# Designing a helical minibinder for an EB1 C-terminal domain

A helical target poses a problem of chemical matching: a binder must cover exposed leucines and isoleucines while accommodating the polar and charged side chains between them. The target here is an EB1 C-terminal domain-containing protein from Heterotrichida, and the binder has 84 residues and presents two helices to it.

Target sequence: MEGSRSQLWNLIEQITGQIYELQQQEGESNQELEELAEKLQRLLVIHKKYNEMEKDSNIKLLALMRERNLYLEKCRKIESLGQGMNWQNPVMSKVLGVLYQNSED

Starting binder: MSEKISRKGRRKALKAMLIFLLAALLILHHFTERRLDRPEAGPEAAEEEAAEELEEEEALVEILQYWLSALRRLMRINREEEEA

Structure prediction before any mutation:
């Protein structure tokens, strides 16, 4: 992810520098213009790739957050059931012990 | 005479195109920086703001593609003149 962003910024700086040099010259060669066009085309391709990668990463992050929240909700329901039950139940006492073990550390 | 004026006019047009291209690149760089510095708002507000920025960014990309095509047409014209 940072590699694509760095490529984008480096390419923008290169194109900006080439434009500045061309503005200082009175005559331009087609070779210099072709190099600028190739860099601009590459910039557009990289920008599109970067946007697609960012979109895919956001979709995956949202899916992971939904999964995490589902498991947290199940843990909260188990905790609530355990707190409403008689503590003399040995199975429920072990379940609550596991749940509280994480919160103490 | 007329050929020299036409060639000089094309070079002035090219320099004007380069200035607009530079401005468009700086605006694109600005949008890229804003994505990195975006404050964490609620998911709904962030979704709407991101969609508007994406549309503006795509319009900018279309403008850059238009300028790229125009630049290549000028290079083709210049090459044909050098062969003549």
């Amino acid at each position: 992810m940072e590699g694509s962003r760095s490529q984008l910024w480096n390419l923008i700086e290169q194109i900006t520098g080439q434009i500045y040099e061309l503005q200082q010259q009175e005559g331009e060669s087609n070779q210099e213009l072709e190099e600028l066009a190739e860099k601009l085309q590459r910039l557009l391709v990289i920008h599109k790739k970067y946007n697609e990668m960012e979109k895919d990463s956001n979709i995956k992050l949202l899916a992971l957050m939904r999964e995490r929240n589902l498991y947290l909700e199940k843990c909260r329901k188990i905790e609530s059931l355990g707190q409403g039950m008689n503590w003399q139940n040995p199975v429920m006492s072990k379940v609550l012990g596991v749940l509280y073990q994480n919160s103490e550390d | 005479m007329s050929e020299k004026i036409s060639r000089k006019g094309r070079r002035k047009a090219l320099k004007a195109m380069l200035i607009f291209l530079l401005a468009a690149l700086l605006i694109l760089h600005h949008f890229t920086e804003r994505r990195l510095d975006r404050p964490e708002a609620g998911p709904e507000a962030a979704e709407e703001e991101a969609a508007e920025e994406l549309e503006e960014e795509e319009a900018l990309v279309e403008i850059l593609q238009y300028w790229l095509s125009a630049l290549r047409r000028l290079m083709r014209i210049n090459r044909e003149e050098e062969e003549a």

Every structure and change in binding described here comes from a computational model that evaluates predicted interfaces, with nothing measured. Each candidate carries binder substitutions and is compared with the working design, the best so far.

## The hydrophobic faces of the two helices

The first candidate, L68F+M75F, has lower predicted affinity than the start. On helix 2, binder L68 originally rests against target A37, L40 and Q41, while M75 covers target L33 and E34. Phenylalanine keeps both positions hydrophobic but is bulkier and less adaptable. The model cannot place this variant reliably, and either ring could be responsible.

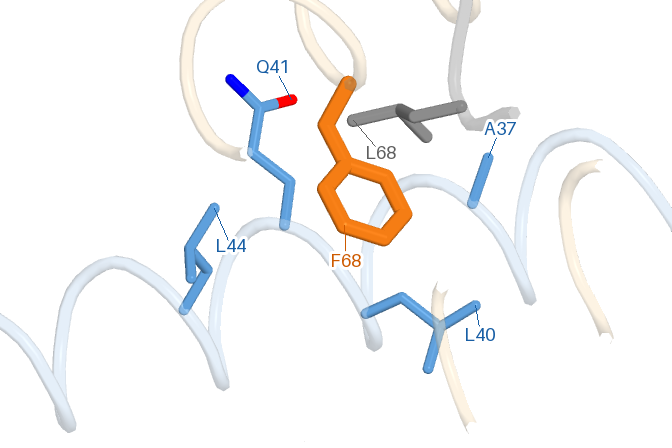
L68F near target A37, L40, Q41 and L44, with the old side chain gray, the new one orange and target residues blue. In every panel, a dashed line is a polar contact in that particular model; the text counts only contacts that most of the models share.

With L21D+L36E, predicted affinity is lower. Both leucines belong to helix 1, with L21 against target I19 and L40, and L36 against target R5. A glutamate might suit that arginine, but an aspartate among hydrocarbons would give up water for little return. No dependable pose emerges to check either idea.

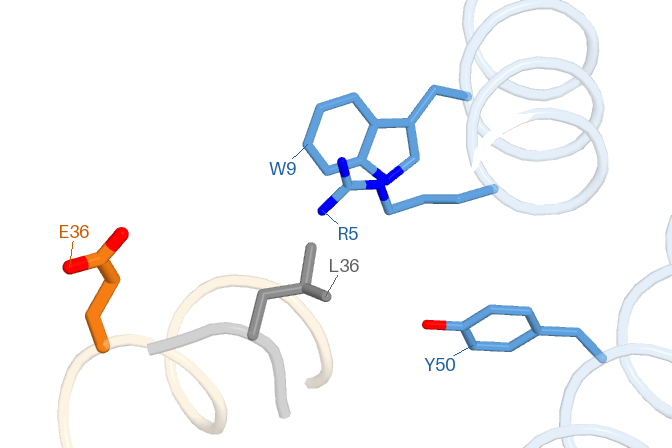
L36E, laid onto the earlier pose, with target R5, W9 and Y50.

K15E+L25A gives lower predicted affinity. On helix 1, K15 donates hydrogen bonds to target Q23 and the backbone of Q25, and L25 touches target I15. Glutamate cannot donate those bonds and brings negative charge toward an acidic loop, while alanine covers less surface. Both are plausible costs, though the variant's placement is uncertain.

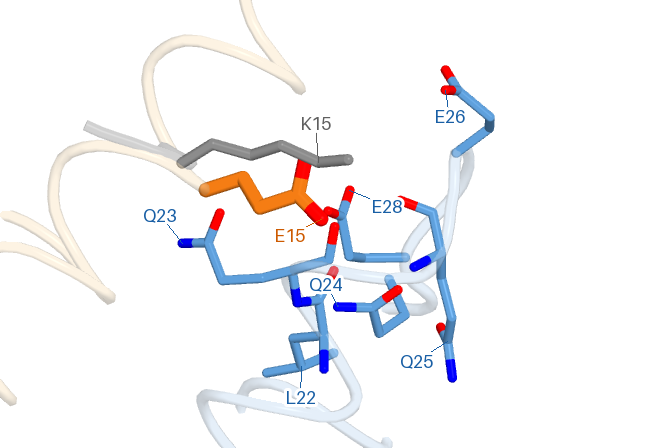
K15E, laid onto the earlier pose, with target Q23, Q25, E26 and E28.

K15F+M75D leaves predicted affinity about unchanged, and the starting design stays. The binder sits differently: F15 trades the lysine's hydrogen bonds for packing on target E32 and L36, while D75 leaves target L33 and E34 to touch target L22 and hydrogen-bond to Q25. A similar outcome in another pose says little about what the original site tolerates.

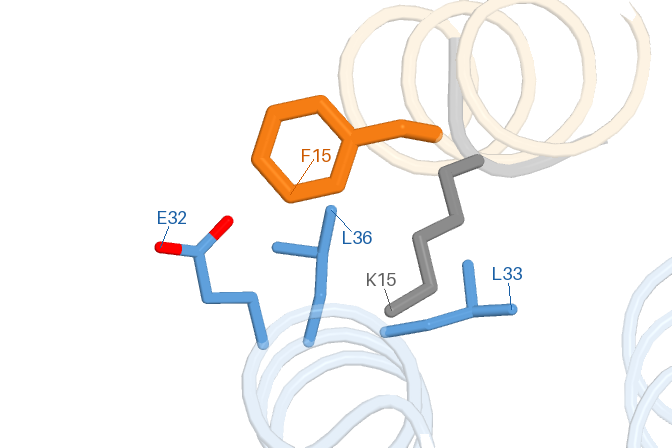
K15F with target E32, L33 and L36, the old binder laid onto the new pose.

## The polar margins

Predicted affinity is lower for R11H+L28Q. On helix 1, R11 only grazes the target loop from E26 to E28, whereas L28 leans on target H47. Glutamine would make that second contact more polar, a possible cost, but the model finds no convincing arrangement.

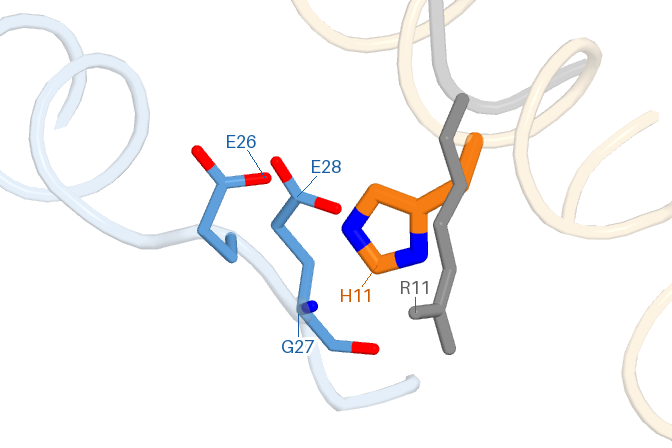
R11H, laid onto the earlier pose, with target E26, G27 and E28.

L36R+E47R has higher predicted affinity and becomes the working design. On helix 1, R36 only brushes target R5, where leucine had packed. On helix 2, position 47 goes from no consistent contact to a hydrogen bond with target N58 and packing on M65. Arginine's long stem and hydrogen-bonding tip suit such a mixed surface, so it is the likelier contributor, although the pair is not separated. Binder K15 also gains a salt bridge to target E28, while a few packing contacts disappear.

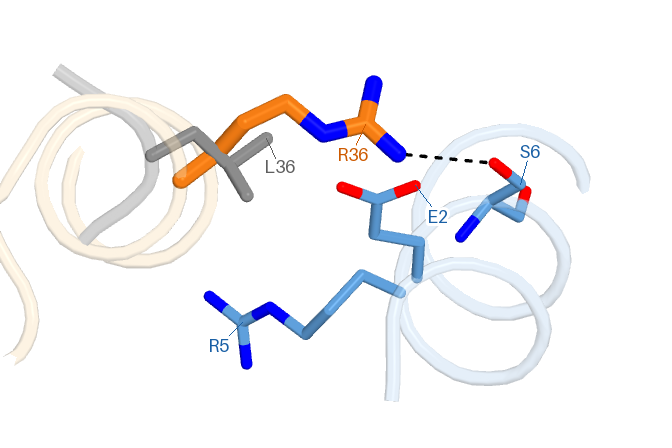
L36R with target E2, R5 and S6, the old binder laid onto the new pose.

For H29Y+L68W, predicted affinity is much lower. Binder H29, on helix 1, hydrogen-bonds to target W9 and packs on W9 and I12, while L68 still meets target A37, L40 and Q41. Both replacements are larger, so crowding is possible, but there is no trustworthy pose to show it.

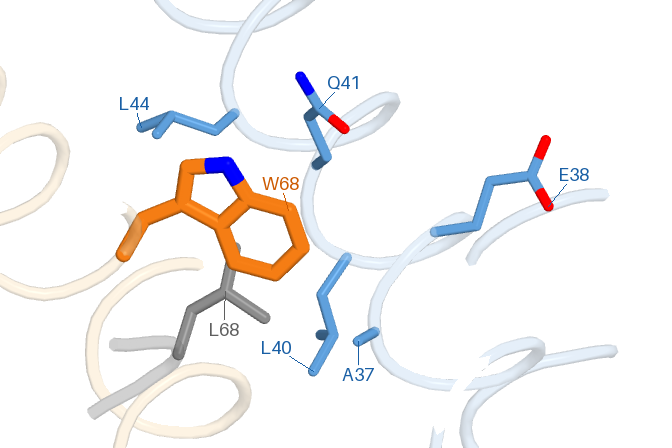
L68W with target A37, L40, Q41 and L44.

R11H alone makes little difference to predicted affinity and is not kept. Histidine hydrogen-bonds to target E28 and the backbone of E26, where arginine made only glancing contact. Exposed hydrogen bonds often gain little because they replace bonds to water. The result also casts suspicion on L28Q in the earlier pair, though the background has changed.

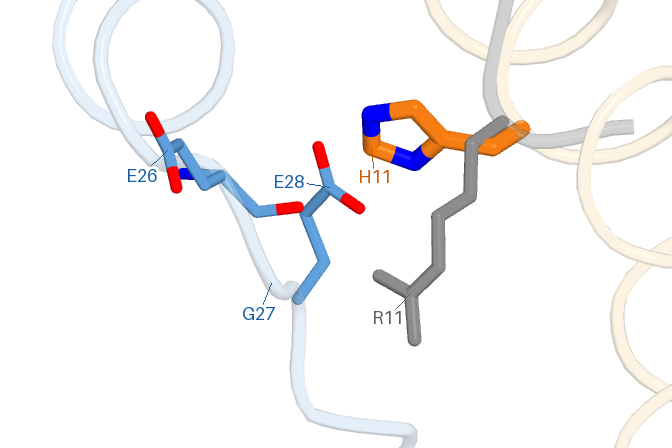
R11H with target E26, G27 and E28.

## Along the target's helices

L26T+L71F yields higher predicted affinity, and both substitutions are carried forward. Neither leucine holds a steady contact in the preceding design. Now T26 on helix 1 meets target W9, and F71 on helix 2 covers target L33 and A37. The small alanine plausibly leaves room for a ring, but the credit cannot be divided. Binder R11 also gains hydrogen bonds to target N30 and the backbone of E28, while binder L14 loses its packing.

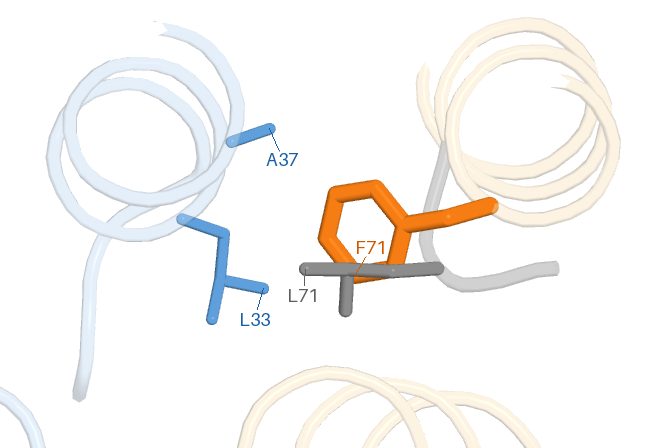
L71F with target L33 and A37.

The candidate L21F+E33D shows lower predicted affinity. F21 touches target L40, just as leucine does. Binder E33, on helix 1, forms a salt bridge with target R5 and a hydrogen bond to W9, but aspartate retains only packing on W9. Being one carbon shorter, it probably cannot reach those partners, although the new ring may also cost something.

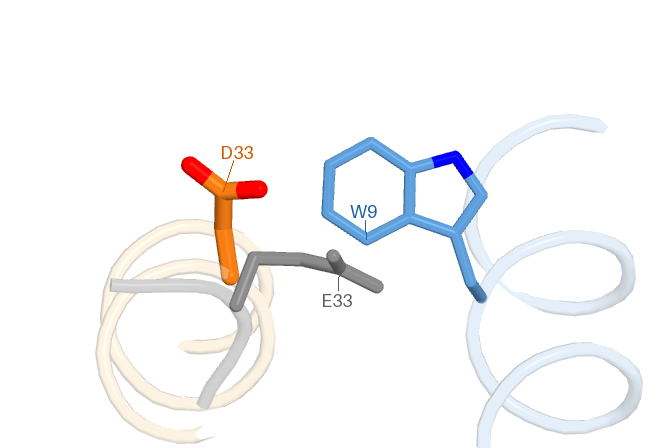
E33D with target W9, the old binder laid onto the new pose.

With L21K, predicted affinity is much lower. The leucine's contact with target L40 gives way to a binder the model cannot position with confidence. Lysine and the earlier aspartate carry opposite charges, yet both appear in candidates with lower predicted affinity, which suggests that charge of either sign is poorly suited here.

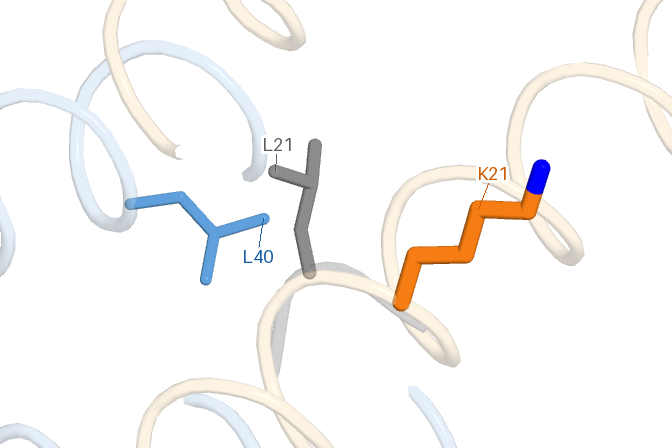
L21K, laid onto the earlier pose, with target L40.

L28F brings much lower predicted affinity. Phenylalanine packs on target H47 just as leucine does, so the contacts do not explain the drop. Together with the earlier glutamine, it hints that leucine's shape matters as well as its hydrophobicity.

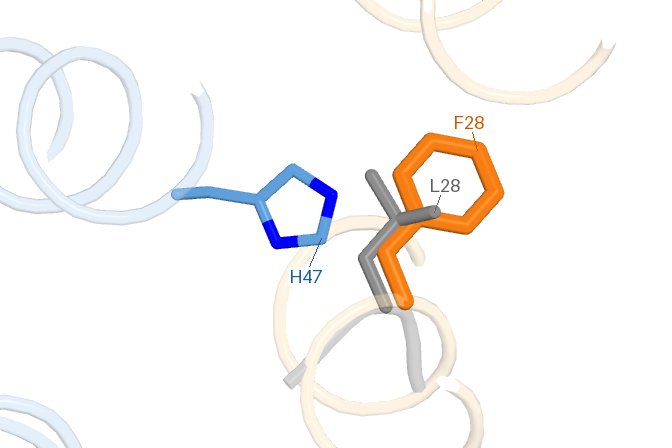
L28F with target H47.

## The acidic loop and the flanking contacts

Predicted affinity is much lower with R11K+T32E. By now binder R11 forms a salt bridge with target E28 and hydrogen bonds to that residue's backbone and to N30. Lysine keeps the charge but lacks arginine's broad array of donors. Meanwhile, T32 on helix 1 lies close to target H47 and E54, where a glutamate could be repelled by E54. Without a reliable pose, both explanations remain guesses.

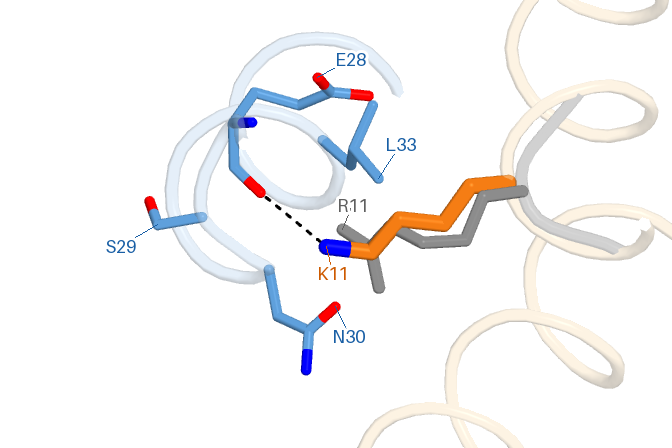
R11K with target E28, S29, N30 and L33.

L18Y+A50S has much lower predicted affinity. On helix 1, L18 packs against target L36, while A50 on helix 2 hardly reaches target N58. Tyrosine would push bulk and a hydroxyl into a hydrophobic contact, and serine favors helices less than alanine does. The predicted complex is too uncertain to distinguish these effects.

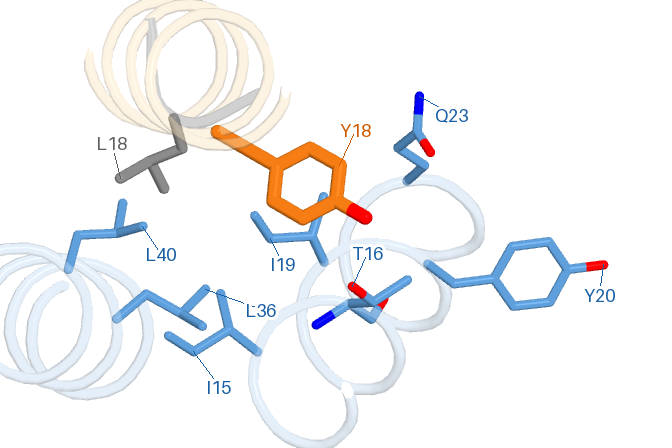
L18Y, laid onto the earlier pose, with target I19, Q23, L36 and L40.

For L28Y+E33Y, predicted affinity is much lower. One tyrosine replaces the leucine against target H47, and the other removes the carboxylate serving target R5 and W9. No credible pose results, but the outcome agrees with the earlier candidates carrying a ring at 28 or a shortened acid at 33.

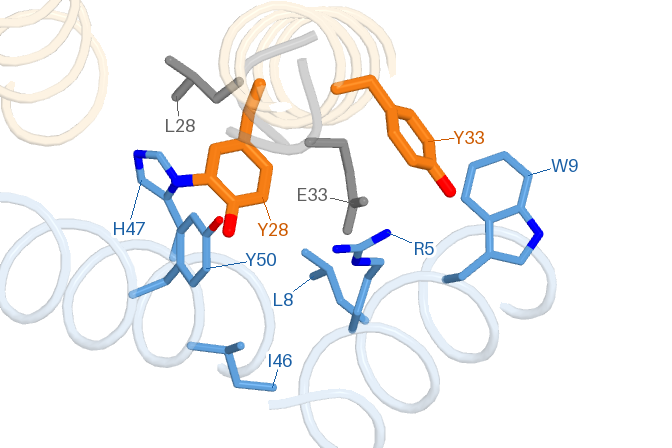
L28Y+E33Y with target R5, W9, H47 and Y50.

## The length of helix 2

E58T+E82T gives much lower predicted affinity. Binder E58 forms a salt bridge with target K55, and E82 hydrogen-bonds to target N30. The threonines lose both interactions and merely skim target N51 and N30, respectively. Binder K15 also loses its salt bridge to target E28. Reach and charge probably both matter, and threonine is a poorer helix former too.

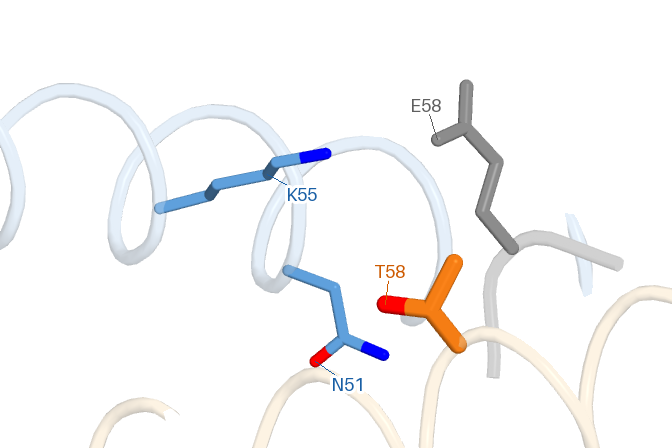
E58T with target N51 and K55.

With R47E+A50T, predicted affinity is lower. Glutamate at 47 still touches target L62 and M65, but loses arginine's hydrogen bonds to N58 and its packing on L61. T50 makes fuller contact with target N58 than alanine does, evidently without compensating. This supports a role for binder R47 but does not isolate it.

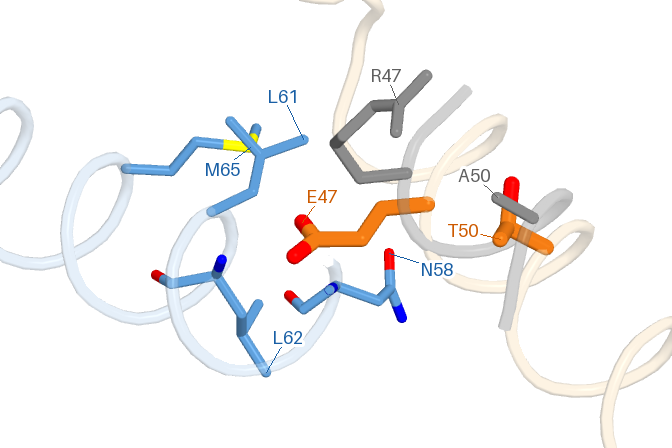
R47E+A50T with target N58, L61, L62 and M65.

L68F alone produces much higher predicted affinity and joins the working design. Leucine here touches target A37 and Q41, whereas the ring reaches L40, Q41 and L44, apparently covering the hydrophobic surface more fully. On helix 1, H29 and T32 gain contacts with target I46 and Y50, respectively. The first candidate also contained L68F, so either M75F or the earlier background probably masked its benefit.

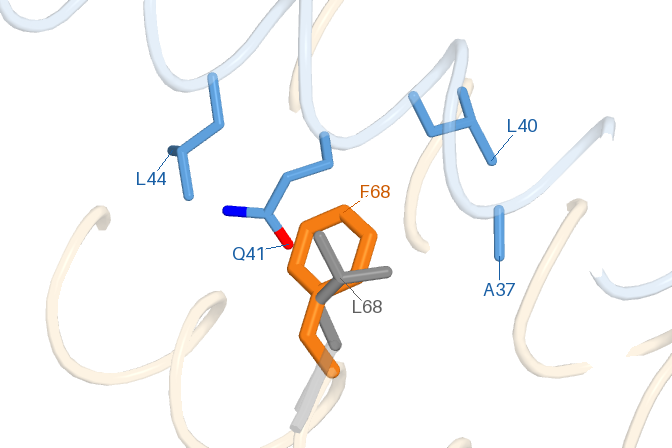
L68F with target A37, L40, Q41 and L44.

After F68N, predicted affinity is much lower, and phenylalanine stays. Asparagine hydrogen-bonds to target Q41 and the backbone of A37 and still touches L40, but it loses L44. The new polar bonds appear to be a poor exchange for hydrophobic coverage.

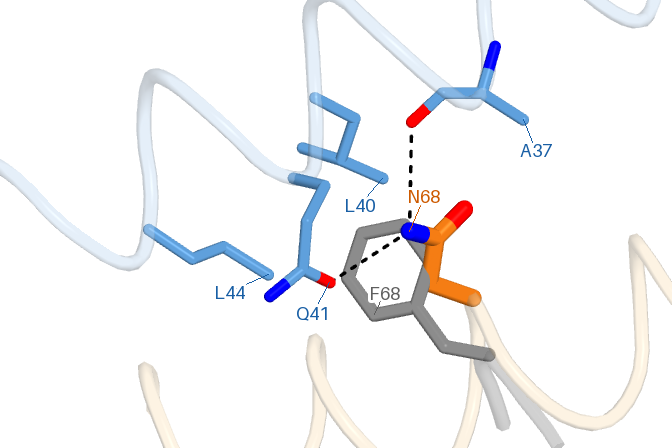
F68N with target A37, L40, Q41 and L44.

## What the target asks of a binder

The best design carries L26T+L36R+E47R+L68F+L71F, with a confidently modelled interface and much higher predicted affinity than the start.

Final binder: MSEKISRKGRRKALKAMLIFLLAALTILHHFTERRRDRPEAGPEAAREEAAEELEEEEALVEILQYWFSAFRRLMRINREEEEA

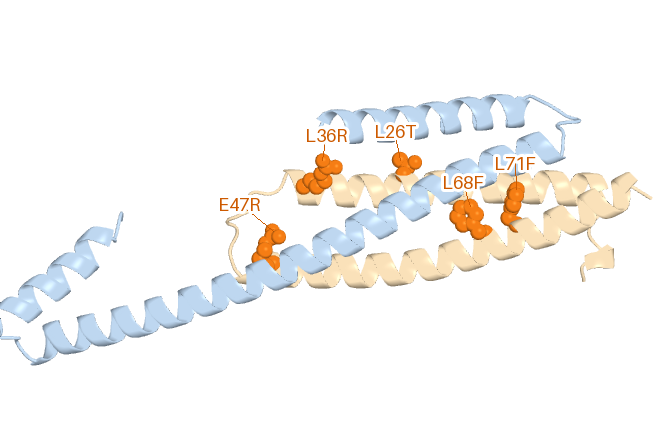
The final complex, with the target pale blue, the binder pale orange and side chains that differ from the start as orange spheres.

The predictions favor a hydrophobic center over target L33, A37, L40 and L44. Binder F68 has the clearest support, with F71 and M75 alongside it and L18, L22 and L25 opposite. Fit appears to matter as much as greasiness: leucine is preferred over phenylalanine at binder position 28, and tryptophan at 68 occurs only in a pair with much lower predicted affinity.

Around that center, the model favors long polar side chains with specific partners. Binder R11 and K15 serve the loop around target E28, E33 meets target R5 and W9, R47 engages target N58, and E58 pairs with target K55. Binder H29 and T26 sit against target W9. Most of this evidence comes from paired substitutions, so individual contributions are less certain.

The predictions argue against charge at binder position 21, rings at 28, a small polar residue at 68, and shortening the glutamates that reach the target's basic side chains.